Scientist: The target is GDP-L-fucose synthase: MRMLVTGGAGFIGSHIVDRLLMEKHDVAVADNLSSGTRGNVPFGVEFYEVDLTSPGLTEAITEFKPDVVFHEAAQINVRKSIENPTTDAKTNIIGSINLLEACRKNNVKKIIYASSGGAVYGEPQKLPVPEDHPIKPLSQYGASKHAVEHYLEIYRQNYDLNYTILRYSNVYGPRQNPNGEAGVIAIFAKAFLNGSQPVIFGDGNQTRDFIYAADVAQANLLAAQKKTPEKTFNVGSGTEISINKITDLISKATDAKTKPKYGPEVPGEVRHTYLDISRAKKELGWQPKKKIEDGIKETVEWIKNGD

The starting minibinder is: MRPLTRAEEQEQFRNYLAWAIQDNIEDGPGLTLEQFQEFLRRVREWLADLPDDEFRAIVDGLP

Here is the predicted structure of the unmutated complex.
């Protein structure tokens, strides 16, 4: 099949590209290279250097004629969405509408949308957090990511454009850039490897859900292949782990000579959150396979070799 | 890697702040604007109060 990955030069998108190539699909990438790198894109993959908000996106879809689109391109920096909400909305909402218009006009059969299982739910009222949890985003980023979920259903109803929504937990793995909009695993790994002290804010007993990038790519492949009763799936490990434990695993994987430093407590911090993945297990036949210890080792190895 | 300018050191620490903010907003109710500004003030005061060797242990060796 012909597969287009928006954001396919980025962290998560490049793992999706790799997984689709393993299945011998015809793959193209659309990316503006604002955070992605051409080096993440394998030879023989059609590359369109385009912004979601530009006519270039429509031209790329018209030329490539994808059967399925994996929509990974987004503005993902939560702090930036608070500081400049108009730019966040232009990329995440207007850019996604531009994509939906291009897809419906070019007979795209399905869109797989990368949503956020952290940003859309707000305060956990139940743990693990199920997909039917109330939607209460607390940031402009969470609001903009969730807004697209409504447009997807409207386009399905009006134009028969099929979709699946994947709400990710904290994704980690190779190609997560420690020098930019990175997660704690990449940041702490780089700090330890450079002989500095990573900083844990608070006591470190807070817990989160971490999912390996290749397991996320597998969920995207299965979502493209299967017809399911439900359209929205949590994609996470389904387990919680403390920041202290994550830091210990990173310390071991980096053979760290330093210890973490503890900084100020974050006011109003949610102490514990993790996703219920039972729907993805049942309807996609998907479950995470990467053990956190092994995923951290592989992530550290990539960071060592990427410098 | 060349020695960082002062601006580059500040930028690296902004990455730590960005992570902490994203983790706390993305994984929970988030911070009100007032709480967010208070967190930033707490971190800046904490950094200003650190002995030089402890500050260097955080920032030296960062890319």

Where do they meet?

Colleague: The binder's first helix lies against the target's hydrophobic Ile187, Val199 and Phe201 and reaches its polar Asn170 and Arg208. The second helix covers target Pro264 to Pro267. All structures and binding effects here are computed, not measured.

Scientist: What happens if binder phenylalanine 39 goes to tryptophan and valine 43 to histidine?

Colleague: Computed binding goes down sharply. The original residues cover target Phe201, Pro264, Val266 and Pro267. Added bulk or polarity may fit poorly there, but this design cannot be placed reliably.

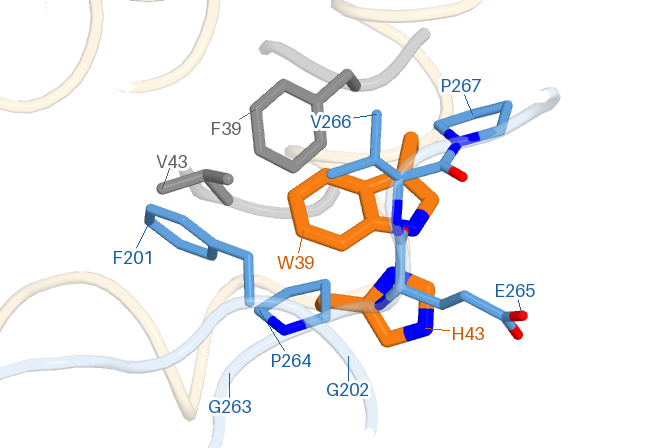
Phenylalanine 39 to tryptophan and valine 43 to histidine, overlaid on the earlier pose near target Phe201 and Pro264, with old side chains gray, new ones orange and target residues blue. In every panel, a dashed line is a polar contact in that particular model; the discussion ignores those that don't recur across predictions.

Scientist: And tryptophan 19 to phenylalanine with arginine 42 to tryptophan?

Colleague: Computed binding goes down. Binder Trp19 originally meets target Gly183, Val184 and Ile187, while Arg42 meets target Pro264. The new pose is too uncertain to explain the loss.

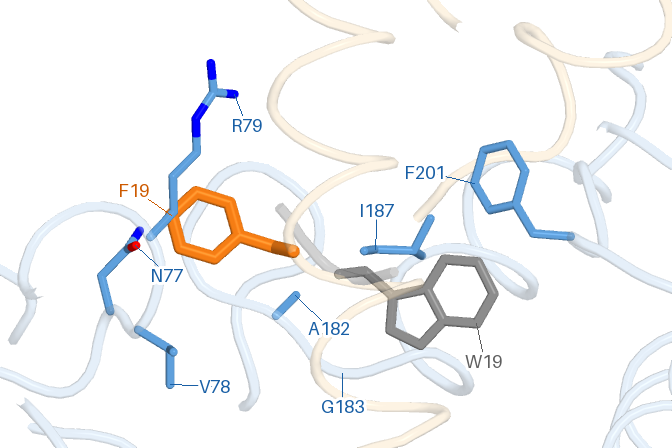
Tryptophan 19 to phenylalanine, overlaid on the earlier pose near target Gly183 and Ile187.

Scientist: Tyrosine 16 to methionine and glutamine 22 to arginine?

Colleague: Computed binding goes up, and this becomes the parent sequence for further mutations. Flexible Met16 lies against target Val199 and Phe201, giving up the tyrosine's broader contact. Position 22 switches its hydrogen bond from the backbone of target Ile76 to that of Glu181. Either mutation could be responsible.

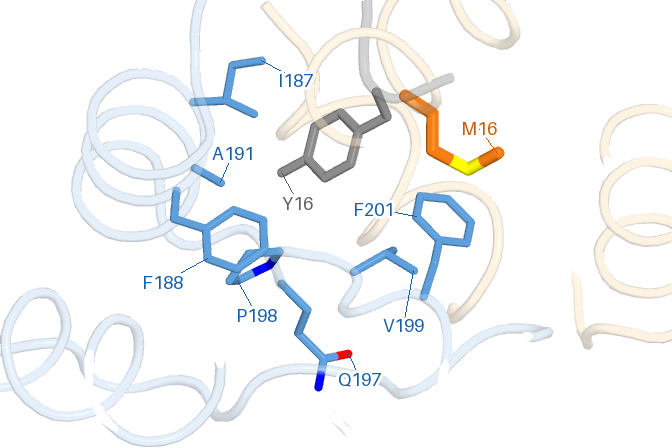
Tyrosine 16 to methionine, near target Val199 and Phe201.

Scientist: Isoleucine 25 to phenylalanine and phenylalanine 39 to arginine?

Colleague: Computed binding goes far down, and no dependable pose emerges. In the parent sequence, Ile25 touches target Val78, and Phe39 covers a hydrophobic patch that probably suits a charge poorly.

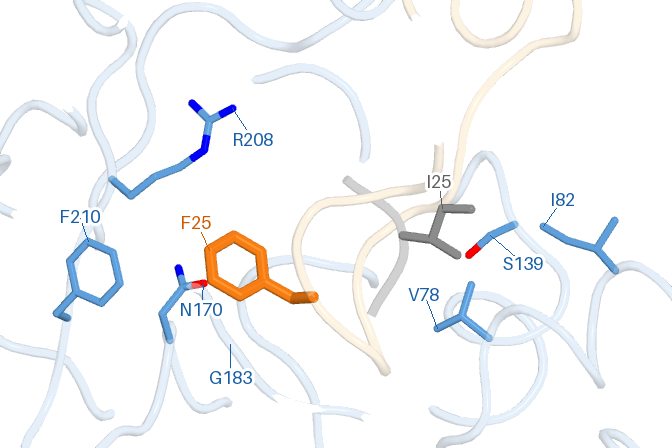
Isoleucine 25 to phenylalanine, overlaid on the earlier pose near target Val78.

Scientist: What about aspartate 27 to asparagine and proline 29 to glycine?

Colleague: Computed binding goes up greatly, so both join the parent sequence. Where Asp27 simply touches target Asn170, Asn27 hydrogen-bonds to it and contacts Arg208 and Thr273. A neutral amide may be easier to bury there. In the following loop, Gly29 loses the proline's backbone bond to target Leu138. The binder also shifts, bringing its Leu4 to target Asn194 and its Gln12 to target Ala191 and Ser196.

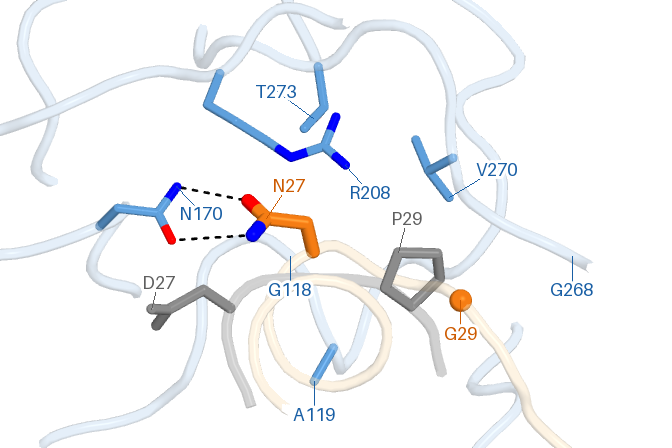
Aspartate 27 to asparagine and proline 29 to glycine, near target Asn170, Arg208 and Val270.

Scientist: Arginine 22 to glutamine and glycine 29 to proline?

Colleague: Computed binding goes down steeply. Gln22 hydrogen-bonds to the target backbone at Ile76 and Val78 but lacks the arginine's contact with Glu181. Position 29 only grazes the target either way, so the arginine's reach may be what matters.

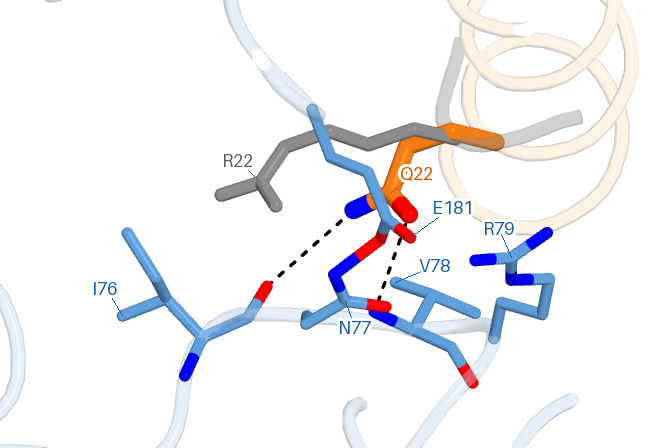
Arginine 22 to glutamine, near target Ile76, Val78 and Glu181.

Scientist: Leucine 4 to serine and alanine 20 to tyrosine?

Colleague: That sends computed binding down. Ser4 trades target Asn194 for a hydrogen bond to Ser196, and Tyr20 extends beyond target Phe201 to Ile200 and Val266. However, binder Phe39 and Val43 leave target Pro264, suggesting the larger ring displaces the second helix.

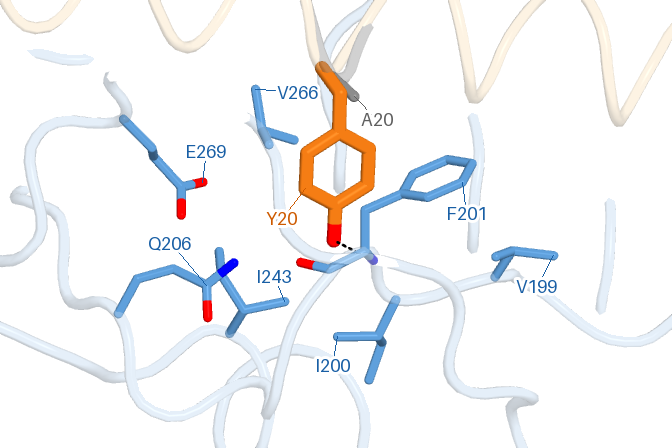
Alanine 20 to tyrosine, near target Ile200, Phe201 and Val266.

Scientist: Glycine 28 to threonine and arginine 42 to histidine?

Colleague: Computed binding goes down a long way. Thr28 settles against target Val270 and His42 keeps target Pro264, but the binder shifts, losing contacts from its Leu4 and Gln12. The loop may need glycine's small size or flexibility.

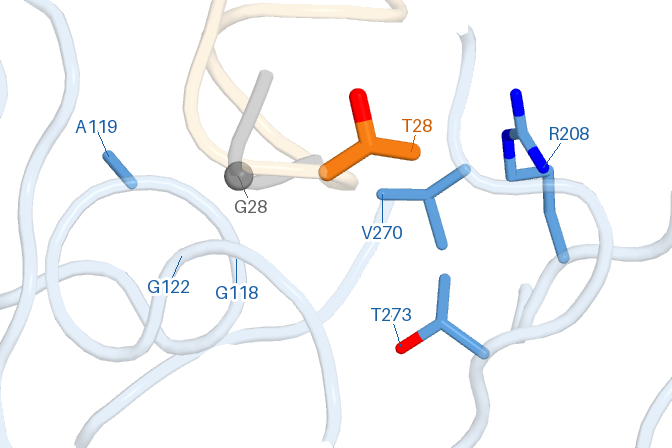
Glycine 28 to threonine, near target Ala119 and Val270.

Scientist: Asparagine 15 to glycine and glycine 29 to proline?

Colleague: Computed binding holds about level, and the parent sequence stays. Position 15 loses its hydrogen bond to target Gly180, while Pro29 gains a backbone bond to target Ser139. These may offset each other, or proline may be harmless, implicating Gln22 in the earlier drop.

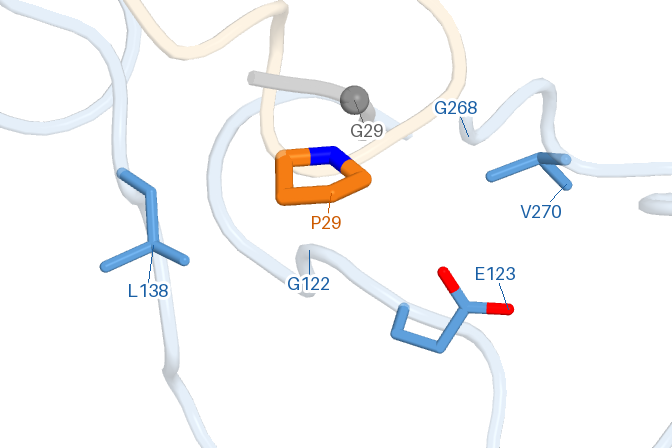
Glycine 29 to proline, near target Gly122 and Leu138.

Scientist: How about phenylalanine 36 to methionine and glycine 61 to glutamate?

Colleague: Computed binding goes down. Met36 keeps target Ile82 and adds Arg79 and Glu83, while Glu61 finds no lasting partner. Binder Arg22 and Ile25 lose target Ile76, which may outweigh those additions.

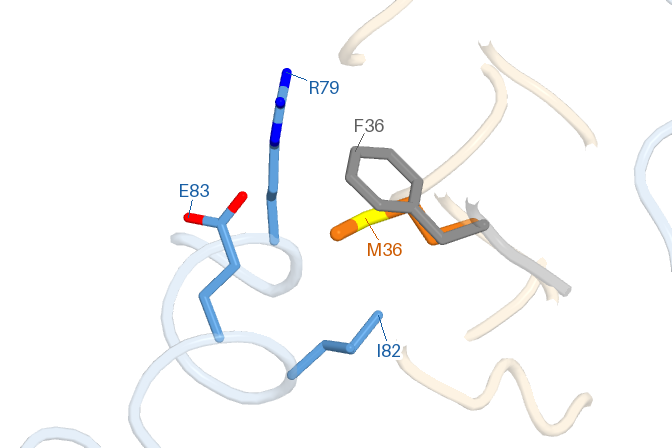
Phenylalanine 36 to methionine, near target Arg79, Ile82 and Glu83.

Scientist: Glutamate 11 to threonine and arginine 22 to lysine?

Colleague: Computed binding is essentially unchanged, so neither is kept. Neither residue at 11 engages the target consistently. Lys22 still reaches target Ile76 and Glu181, suggesting that either long, positive side chain serves.

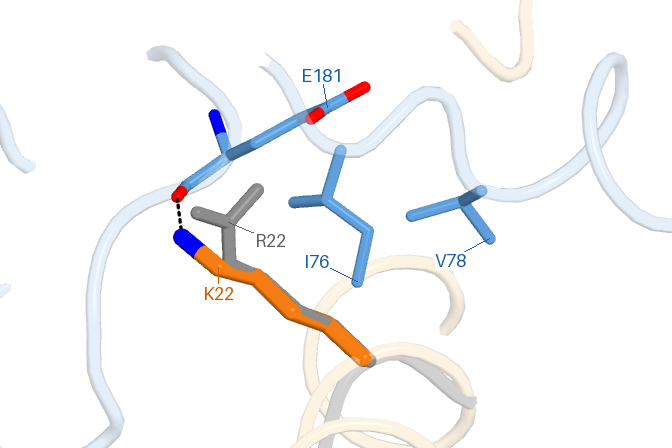
Arginine 22 to lysine, near target Ile76 and Glu181.

Scientist: Methionine 16 to valine and asparagine 27 to aspartate?

Colleague: Computed binding goes down heavily. The shorter Val16 keeps target Val199 but loses Ile187 and Pro198. Asp27 loses the hydrogen bond to target Asn170, and the binder shifts. That fits a preference for the amide, though neither mutation is isolated.

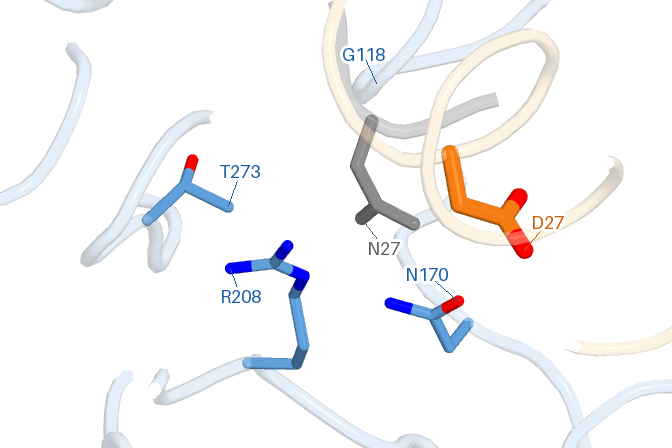
Asparagine 27 to aspartate, near target Asn170 and Arg208.

Scientist: Glycine 28 to alanine and phenylalanine 36 to tyrosine?

Colleague: Computed binding goes far down. Tyr36 adds a hydrogen bond to target Glu83 and Ala28 meets target Arg208, yet the binder moves and its Leu4 and Gln12 lose contacts. The resemblance to the Thr28 design suggests that even a methyl group is unwelcome there.

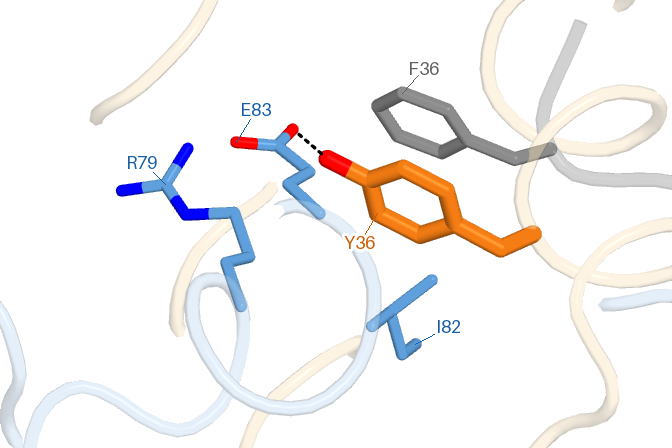
Phenylalanine 36 to tyrosine, near target Ile82 and Glu83.

Scientist: Aspartate 23 to serine and asparagine 27 to tyrosine?

Colleague: This takes computed binding down sharply. Ser23 cannot keep the salt bridge to target Arg208, and Tyr27 touches target Ser169 and Asn170 without the amide's hydrogen bond. Either loss could explain it.

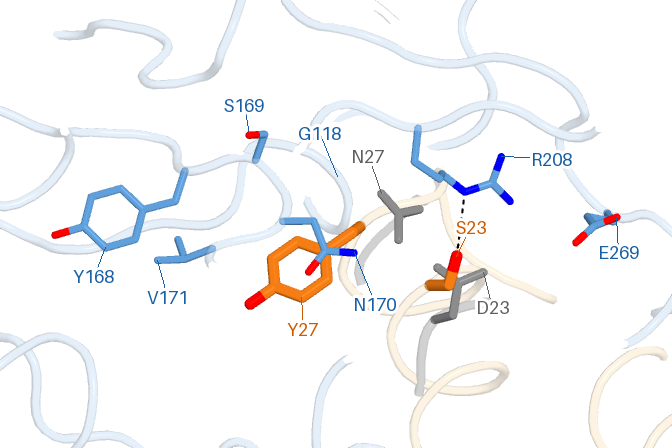
Aspartate 23 to serine and asparagine 27 to tyrosine, near target Asn170 and Arg208.

Scientist: Phenylalanine 39 to tyrosine and valine 59 to methionine?

Colleague: Computed binding goes down. Tyr39 hydrogen-bonds to the backbone of target Pro264 but leaves Phe201. In the third helix, Met59 loses the valine's backbone bond to target Arg79.

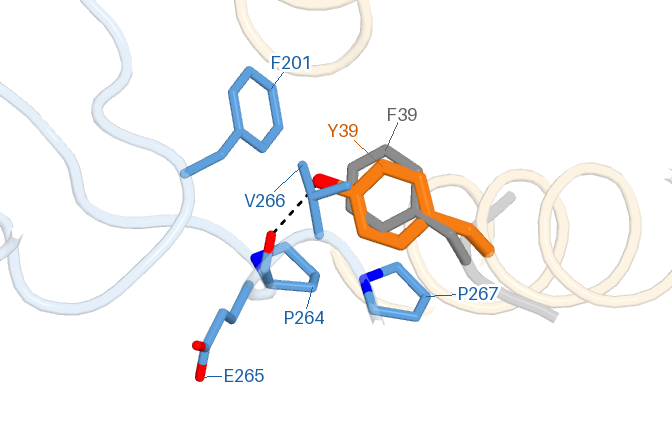
Phenylalanine 39 to tyrosine, near target Phe201 and Pro264.

Scientist: And phenylalanine 39 to valine with valine 59 to leucine?

Colleague: Computed binding stays about the same, and the parent sequence stands. Val39 retains only target Pro267, while Leu59 preserves the bond to target Arg79. New contacts from binder Asp23 and Asn24 may compensate, so a ring at 39 appears dispensable here.

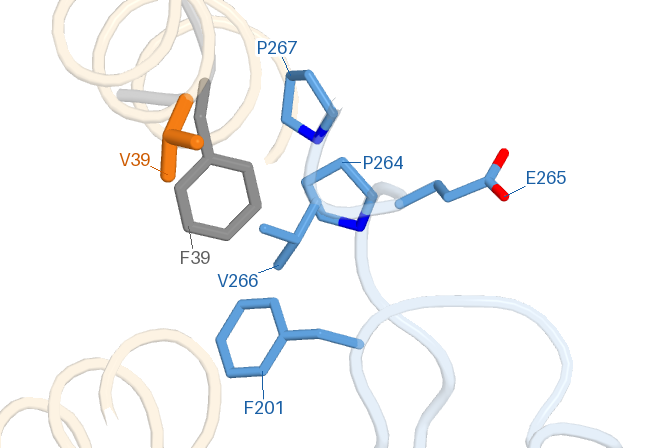
Phenylalanine 39 to valine, near target Phe201 and Pro267.

Scientist: Which design is best overall?

Colleague: The one carrying tyrosine 16 to methionine, glutamine 22 to arginine, aspartate 27 to asparagine and proline 29 to glycine. Its computed binding is far above the start, and its interface is confidently predicted.

Its sequence is: MRPLTRAEEQEQFRNMLAWAIRDNIENGGGLTLEQFQEFLRRVREWLADLPDDEFRAIVDGLP

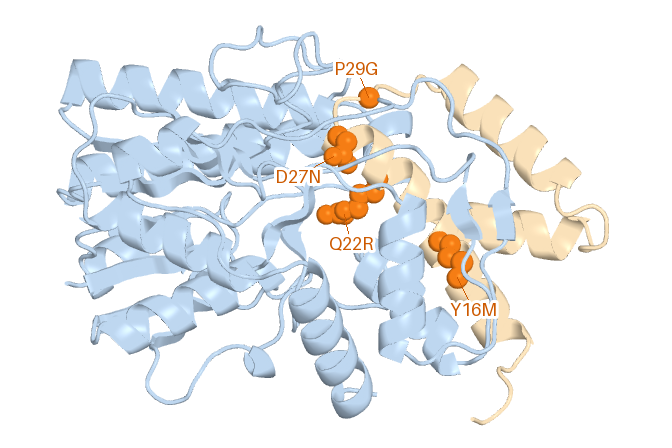
The final complex, with the target pale blue, the binder pale orange and side chains that differ from the start as orange spheres.

Scientist: So what does this target want from a binder?

Colleague: The mutations come in pairs, so individual preferences are inferences. In the binder's first helix, the predictions favor a neutral amide at 27 for target Asn170, an acid at 23 for target Arg208, and a long, positive side chain at 22 for target Glu181. Binder Met16, Trp19 and a small residue at 20 suit the target's hydrophobic surface around Ile187, Val199 and Phe201.

Beyond that helix, they favor glycine at 28, phenylalanine at 36 against target Ile82, phenylalanine or valine at 39 beside target Pro267, and a backbone bond from 59 to target Arg79. Binder positions 11, 15 and 29 look more tolerant.

They disfavor a side chain at 28, aspartate or tyrosine at 27, and extra bulk or charge at 39. Added contacts appear to help little when they unsettle the rest of the interface.